User: The target is a ParB N-terminal domain-containing protein from an Anaerolineae bacterium, possibly just one domain of it.

Target sequence: MNSNYVSAYQQHALHAHDMFERNWRRGCFERLIASIKRAPCAIRLMADLCPQQRKPLNAGHAIQKPVRVERIVGTAGSLDFDQGFRPLRREKRARWISVAVAMMTDPHSLPPIRVVEVGQEYYVVDGHHRVSVAKALKRLYLDAQVVSYSCDTRGCLSG

Starting minibinder: MKKFFKSEKVKKDLKEFLKEAENPVDAFEILDEKFKEYGFKDIKEAIEFLEFLLEFIEKNPGIEKSEEIYEMAKEMLEEFKDYEKKEEQ

Computed backbone of the complex, before any changes:
Amino acid sequence: MNSNYVSAYQQHALHAHDMFERNWRRGCFERLIASIKRAPCAIRLMADLCPQQRKPLNAGHAIQKPVRVERIVGTAGSLDFDQGFRPLRREKRARWISVAVAMMTDPHSLPPIRVVEVGQEYYVVDGHHRVSVAKALKRLYLDAQVVSYSCDTRGCLSG
Amino acid sequence: MKKFFKSEKVKKDLKEFLKEAENPVDAFEILDEKFKEYGFKDIKEAIEFLEFLLEFIEKNPGIEKSEEIYEMAKEMLEEFKDYEKKEEQ
Repeated sequence: MNSNYVSAYQQHALHAHDMFERNWRRGCFERLIASIKRAPCAIRLMADLCPQQRKPLNAGHAIQKPVRVERIVGTAGSLDFDQGFRPLRREKRARWISVAVAMMTDPHSLPPIRVVEVGQEYYVVDGHHRVSVAKALKRLYLDAQVVSYSCDTRGCLSG
Repeated sequence: MKKFFKSEKVKKDLKEFLKEAENPVDAFEILDEKFKEYGFKDIKEAIEFLEFLLEFIEKNPGIEKSEEIYEMAKEMLEEFKDYEKKEEQ
């Protein structure tokens, strides 16, 4: 590896680094535009959907299945990404690149993400980097462990 | 806004920015913090600041890593100009 030849891993890592930079620059641009226009840019929080009560479906059991990346719209906790799942923090660069290389070369080595489903949309519990990379690579599906909830406005308010 | 960007405070901020940025990703994070501090009111002010930043980098070529930051700022300036043009349509 240190014999002046670039390994296949190093080539993928250089590509992933370029992707991270472009993705992050786009996110910076979108955030600055949103700030100037006074438009929302922050990632959606699951807690804001139904803050008082969510009722688990299937007795709270997770179901492992592929989920559509376009329907992953928010988070259950992490604020390290924007509404498009672009990274907000510089220290996330190394992990982002590592996940990107894995997704390009051996996607089955990546564990399923963990998400909560509410109203046909998904909120990430674990795997935010995998979602960010998948969106950057324009992937259609990600393997996920899905816990489904119903969220009724009457149930939330009367709760 | 061009007059504000010639102030000694802004020049000091830009020197510290160029010293602290280790790569283009880190530079954007720091720049985002400065944009929030300055509180640009419209896209035109952001364009003017980026133009000043590019001029500042050109006049201070001895600061390491400035070429990567220059290319980043140039790309961002083009994005803001494109956005401004499309908004008028």

How does this 89-residue design sit?

Expert: The structures, and the binding outcomes judged from their interfaces, are all computed rather than measured. Binder helices 3, 4 and 5 meet a helical stretch of the target. The binder's Phe28, Phe35, Ile43, Met76, Phe80 and Tyr83 cover a largely nonpolar strip formed by target Cys28, Leu32, Ile33 and Ile36. Its Glu75, Glu79 and Glu87 form salt bridges with target Arg25, Arg26 and Lys37, respectively. Each trial changes the binder and is compared with the parent sequence, the best design so far.

User: The first trial changes Val25 to Phe and Phe35 to Tyr, in helix 3. They touch target Trp24 and Leu32, respectively. Which way does affinity move?

Expert: Downward, in the prediction, with no reliable binding pose. Extra bulk or a hydroxyl beside a nonpolar surface could be responsible. The parent sequence stays.

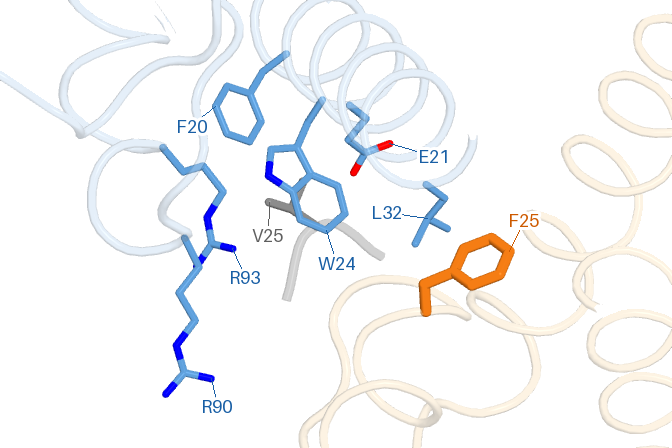
Val25 to Phe near target Trp24 and Arg90, with the old side chain gray, the new one orange and target residues blue. In every panel, a dashed line is a polar contact in that particular model; the text goes by what most predictions agree on, which may be fewer bonds.

User: Next are Lys12 to Glu, off the interface, and Glu79 to Trp in helix 5. Glu79 pairs with target Arg26 and touches Phe29. Tighter, looser or the same?

Expert: Tighter, as modelled, and both changes enter the parent sequence. Trp79 lies against target Arg26, Phe29 and Glu30, hydrogen-bonding to the last, while binder Met72 reaches target Arg25. The broad ring probably more than repays the lost salt bridge.

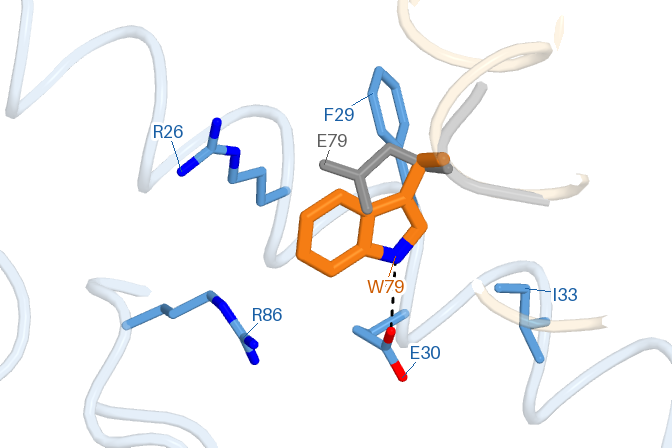
Glu79 to Trp beside target Arg26, Phe29 and Glu30.

User: What are Val25 to Glu and Leu31 to Ile likely to do? Val25 now touches target Trp24 and Arg90; Leu31 has no lasting contact.

Expert: Likely nothing to predicted binding, so neither is kept. Glu25 stays against target Trp24 and pairs with Arg89, while binder Ile43 loses target Lys37. Gains and losses may cancel.

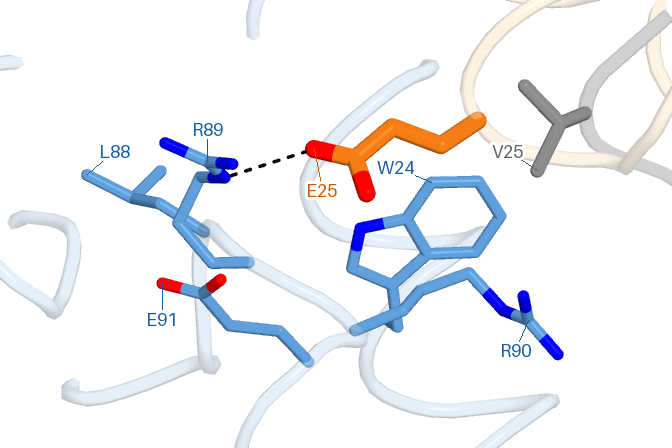
Val25 to Glu near target Trp24, Arg89 and Arg90.

User: Should Phe28 to Asp with Phe80 to Asn be avoided? Phe28 rests on target Cys28, and Phe80 on target Phe29, Leu32 and Ile33.

Expert: Yes, predicted binding drops sharply, and no convincing pose emerges. Small polar groups presumably cannot cover the nonpolar strip as the rings do.

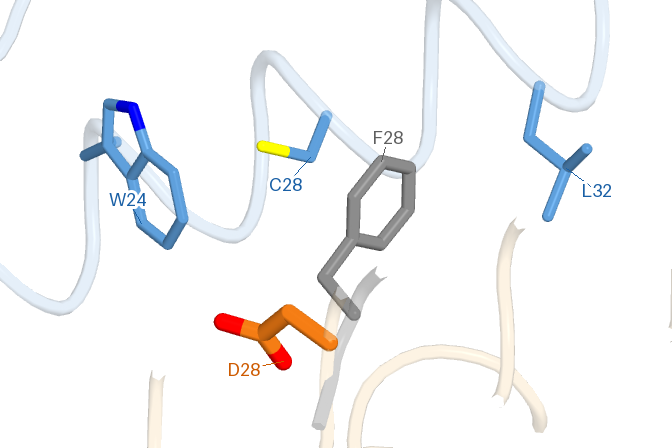
Phe28 to Asp near target Trp24, Cys28 and Leu32.

User: Loop residue Lys41 grazes target Ile36, and Glu87 pairs with target Lys37. Do Lys41 to Tyr and Glu87 to Trp hurt?

Expert: Yes, they hurt modelled binding. Tyr41 only brushes target Ile36 and Arg38, and Trp87 finds no partner. Binder Phe80 trades target Phe29 for Ile36. The missing salt bridge is a plausible cause.

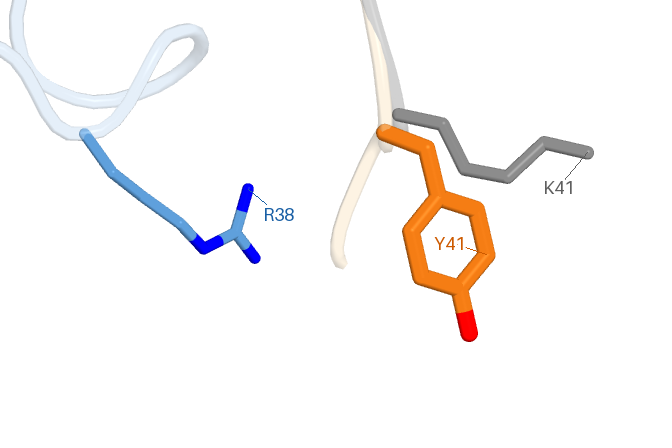
Lys41 to Tyr near target Arg38.

User: Where does affinity go with Asp42 to Glu and Phe80 to Leu? Asp42, in the loop, skims target Ile36; Phe80 spans target Phe29, Leu32 and Ile33.

Expert: Steeply downward, by prediction. Glu42 still skims target Ile36, but Leu80 reaches only Ile33. Binder Trp79 loses target Glu30, and binder Lys41 nears the like-charged target Arg38. Leucine seems too small to replace the ring.

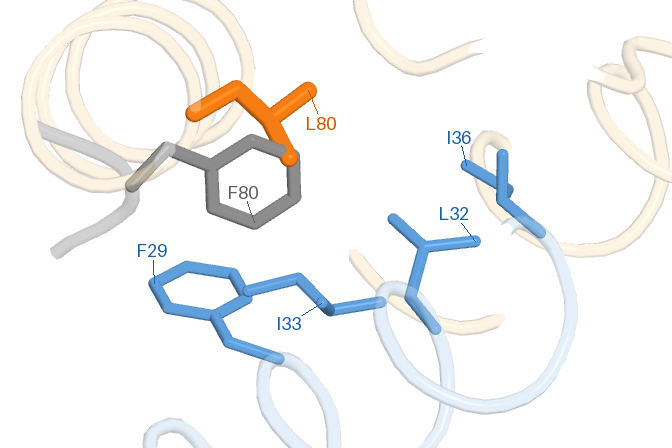
Phe80 to Leu facing target Phe29, Leu32, Ile33 and Ile36.

User: Take Phe80 to Tyr, at that same patch, with Pro24 to Lys, where the proline lightly touches target Trp24. What is the verdict?

Expert: Looser, as computed. Lys24 makes no lasting contact. Tyr80 hydrogen-bonds to the backbone of target Phe29 and retains Ile33 but loses Leu32, while binder Ile43 leaves target Ile36 and Lys37. The hydroxyl may shift the ring unfavorably.

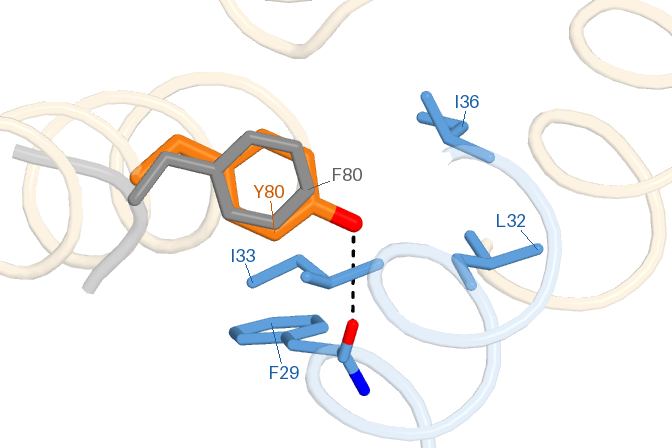
Phe80 to Tyr among target Phe29, Leu32, Ile33 and Ile36.

User: What might Leu14 to Ile in helix 2 and Glu29 to Asn in helix 3 do? Neither old residue holds a target contact.

Expert: Likely nothing; predicted binding is about level. Neither replacement engages the target, which probably explains it. The parent sequence stays.

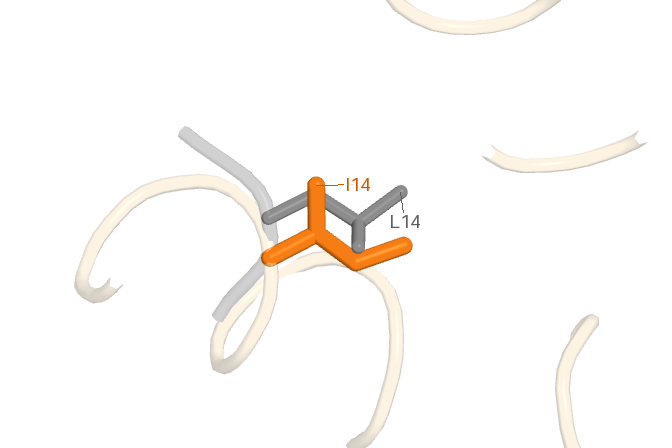
Leu14 to Ile, with no target residue close enough to draw.

User: Should Phe35 to Arg with Glu75 to Arg be avoided? Phe35 covers target Leu32 and Ile36; Glu75 pairs with target Arg25 and touches Phe29.

Expert: Yes, modelled binding drops. Arg35 hydrogen-bonds to target Ser35 and keeps Ile36 but leaves Leu32, and Arg75 disengages. Added positive charge probably suits this arginine-rich face poorly.

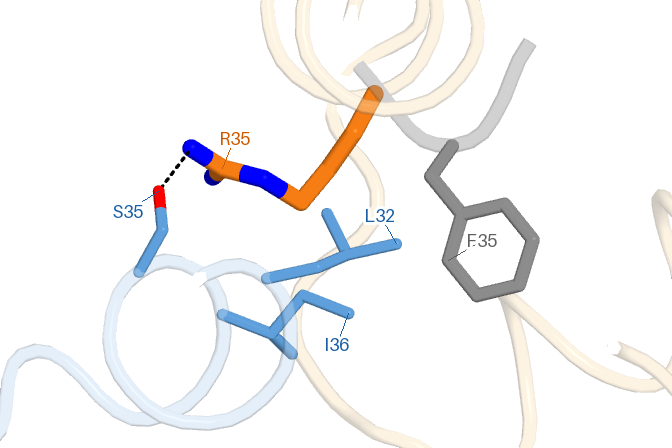
Phe35 to Arg beside target Leu32, Ser35 and Ile36.

User: Do Trp79 to Glu and Glu87 to Leu hurt? Trp79 meets target Arg26, Phe29 and Glu30, and Glu87 pairs with target Lys37.

Expert: Yes, predicted binding suffers. Glu79 regains its salt bridge to target Arg26 and touches Phe29, but Leu87 contacts nothing consistently. Losing the ring and losing the link to target Lys37 may both contribute.

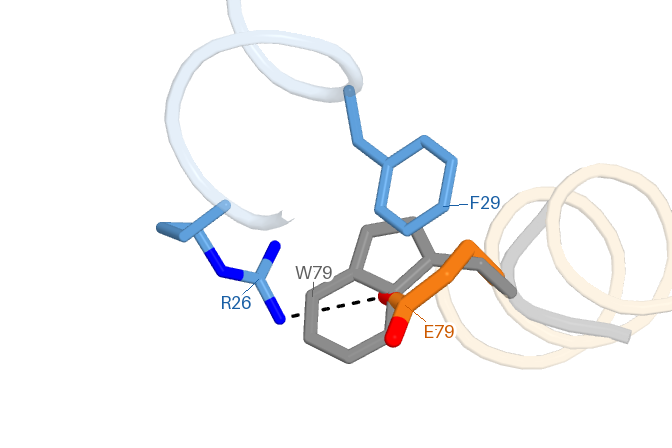
Trp79 to Glu beside target Arg26 and Phe29.

User: Glu75 to Arg now comes with Glu87 to Trp. These glutamates pair with target Arg25 and Lys37, respectively. Which way does affinity move?

Expert: Far downward, in the prediction. Arg75 sits close to target Arg25, and Trp87 has no partner. Two attractions vanish and a repulsion appears, which could explain the size of the fall.

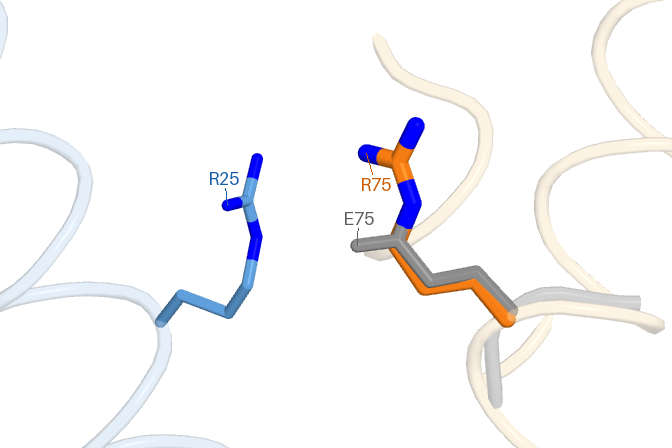
Glu75 to Arg next to target Arg25.

User: Try Lys41 to Glu, where the lysine grazes target Ile36, and Glu75 to Gln, at the salt bridge with target Arg25. Tighter, looser or the same?

Expert: Looser, as modelled. Glu41 still only grazes target Ile36, and Gln75 loses contact. Binder Asp26 gains a salt bridge to target Arg90 but nears target Glu21. Since glutamine resembles glutamate in shape, the charge at position 75 probably matters.

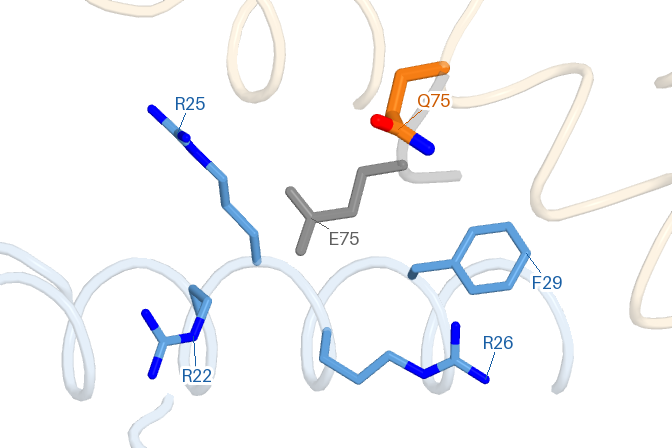
Glu75 to Gln near target Arg22, Arg25, Arg26 and Phe29.

User: What are Phe35 to Val and Tyr83 to Asn likely to do? Phe35 touches target Leu32 and Ile36; Tyr83 touches target Ile33 and Lys37.

Expert: Likely nothing to computed binding, and neither is kept. Val35 retains target Leu32, which binder Lys36 now joins. Asn83 retains target Ile33 and hydrogen-bonds to Lys37. These new contacts may offset the smaller side chains.

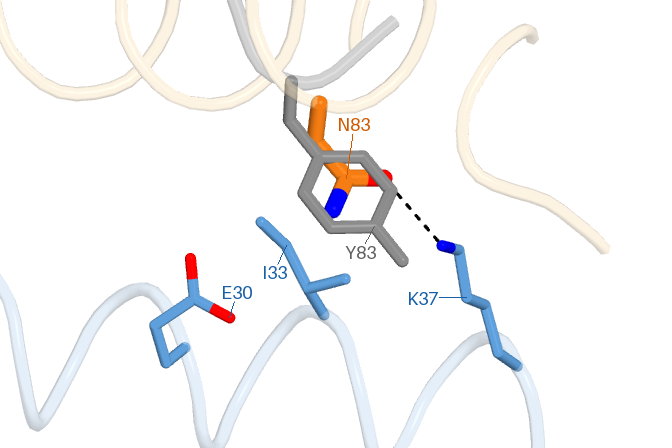
Tyr83 to Asn near target Glu30, Ile33 and Lys37.

User: Should Lys41 to Met with Ile43 to Trp be avoided? Lys41 brushes target Ile36; Ile43, in helix 4, nestles against target Ile33, Ile36 and Lys37.

Expert: Yes, predicted binding drops heavily, leaving no dependable pose. Tryptophan may be too bulky for the space isoleucine fills.

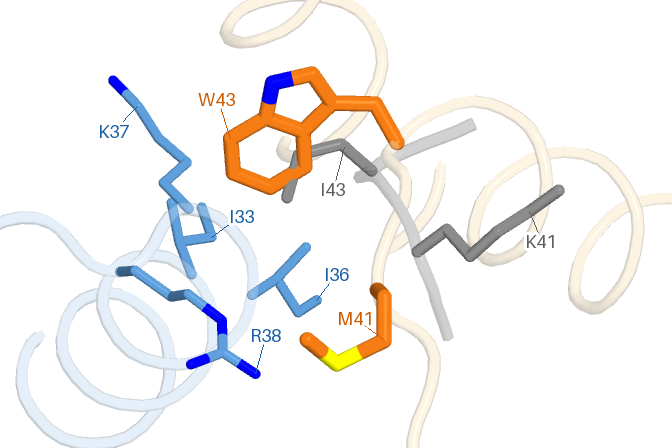
Ile43 to Trp and Lys41 to Met near target Ile33, Ile36, Lys37 and Arg38.

User: Do Lys6 to Gln and Val25 to Glu hurt? Lys6, in helix 1, is off the interface; Val25 touches target Trp24 and Arg90.

Expert: No, they help predicted binding, and both join the parent sequence. Glu25 keeps both contacts, and binder Pro24 settles against target Trp24. A more negative binder may suit this positive surface, but Val25 to Glu was neutral alongside Leu31 to Ile, and the contacts do not clearly explain the difference.

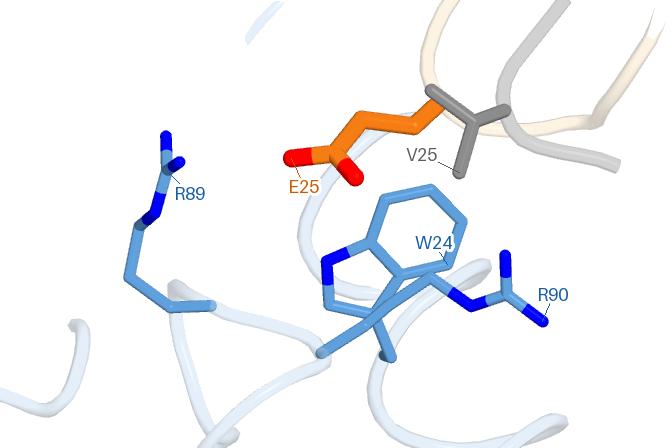
Val25 to Glu beside target Trp24, Arg89 and Arg90.

User: Where does affinity go with Leu31 to Val and Phe80 to Tyr? Leu31 now skims target Leu32; Phe80 covers target Phe29, Leu32 and Ile33.

Expert: Sharply downward, as computed, with no trustworthy pose. Tyrosine again accompanies a loss, suggesting its hydroxyl fits poorly, though shortening Leu31 may also disturb the binder's packing.

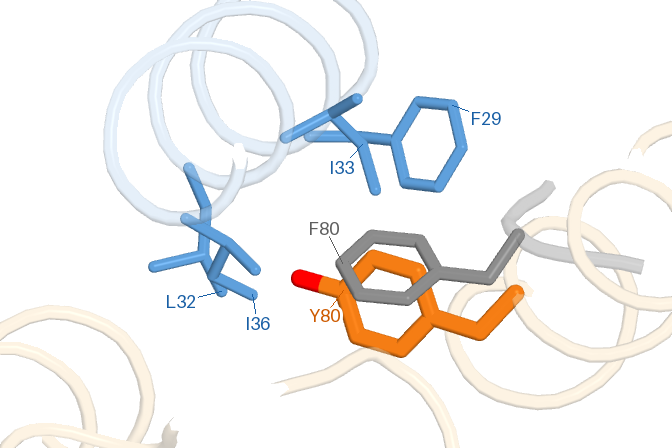
Phe80 to Tyr facing target Phe29, Leu32, Ile33 and Ile36.

User: What is the verdict on Asp32 to Glu and Met76 to Phe? Asp32 touches target Leu32; Met76, in helix 5, touches target Phe29 and Leu32.

Expert: Tighter, by prediction, and both are kept. Glu32 stays on target Leu32, while Phe76 adds Cys28 to the methionine's contacts. Binder Trp79 gains target Arg25 and Phe80 gains target Ile36, though some neighboring contacts lapse. The ring plausibly fills the strip better, but neither change is tested alone.

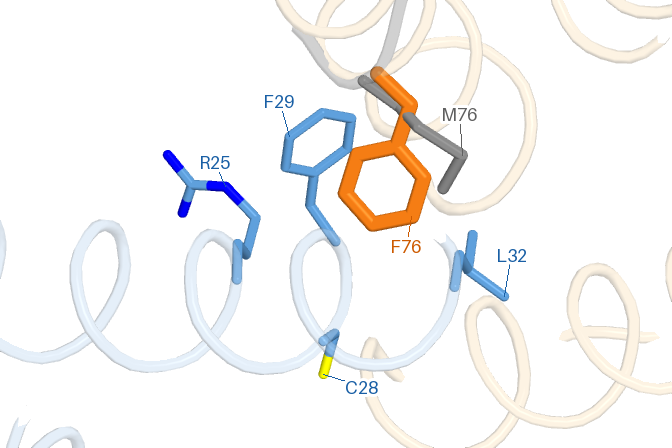
Met76 to Phe among target Arg25, Cys28, Phe29 and Leu32.

User: Which design is best overall, and what does this target want?

Expert: The best carries Lys6 to Gln, Lys12 to Glu, Val25 to Glu, Asp32 to Glu, Met76 to Phe and Glu79 to Trp. Its predicted binding is far better than the start's, with a confidently modelled interface.

Final sequence: MKKFFQSEKVKEDLKEFLKEAENPEDAFEILEEKFKEYGFKDIKEAIEFLEFLLEFIEKNPGIEKSEEIYEMAKEFLEWFKDYEKKEEQ

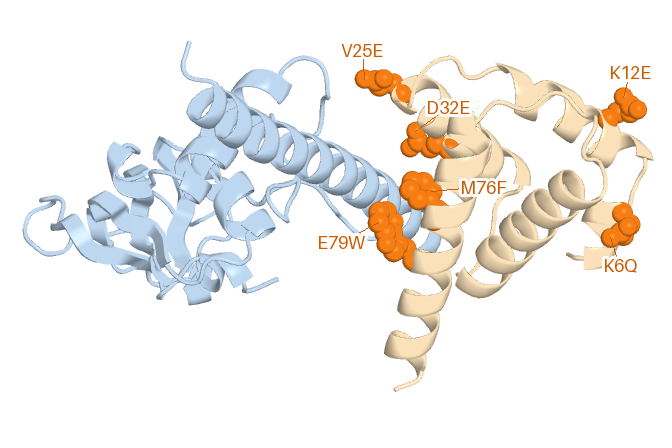
The final complex, with the target pale blue, the binder pale orange and side chains differing from the start as orange spheres.

Because changes come in pairs, the role of each position is an inference. The predictions favor a nonpolar center, with binder Phe28, Phe76 and Phe80 over the strip from target Cys28 to Ile36, and a compact Ile43 against target Ile36. They favor a broad ring, Trp79, across target Arg25, Arg26 and Phe29, and negative charges at the edges, with Glu75 and Glu87 pairing with target Arg25 and Lys37. Binder Pro24 and Glu25 sit against target Trp24 and Arg90, while positions 35 and 83 tolerate the smaller valine and asparagine together.

The predictions argue against replacing Phe80 with leucine, asparagine or even tyrosine, putting aspartate at 28 or tryptophan at 43, removing the negative charge at 75 or 87, and placing positive charge opposite the target's arginines.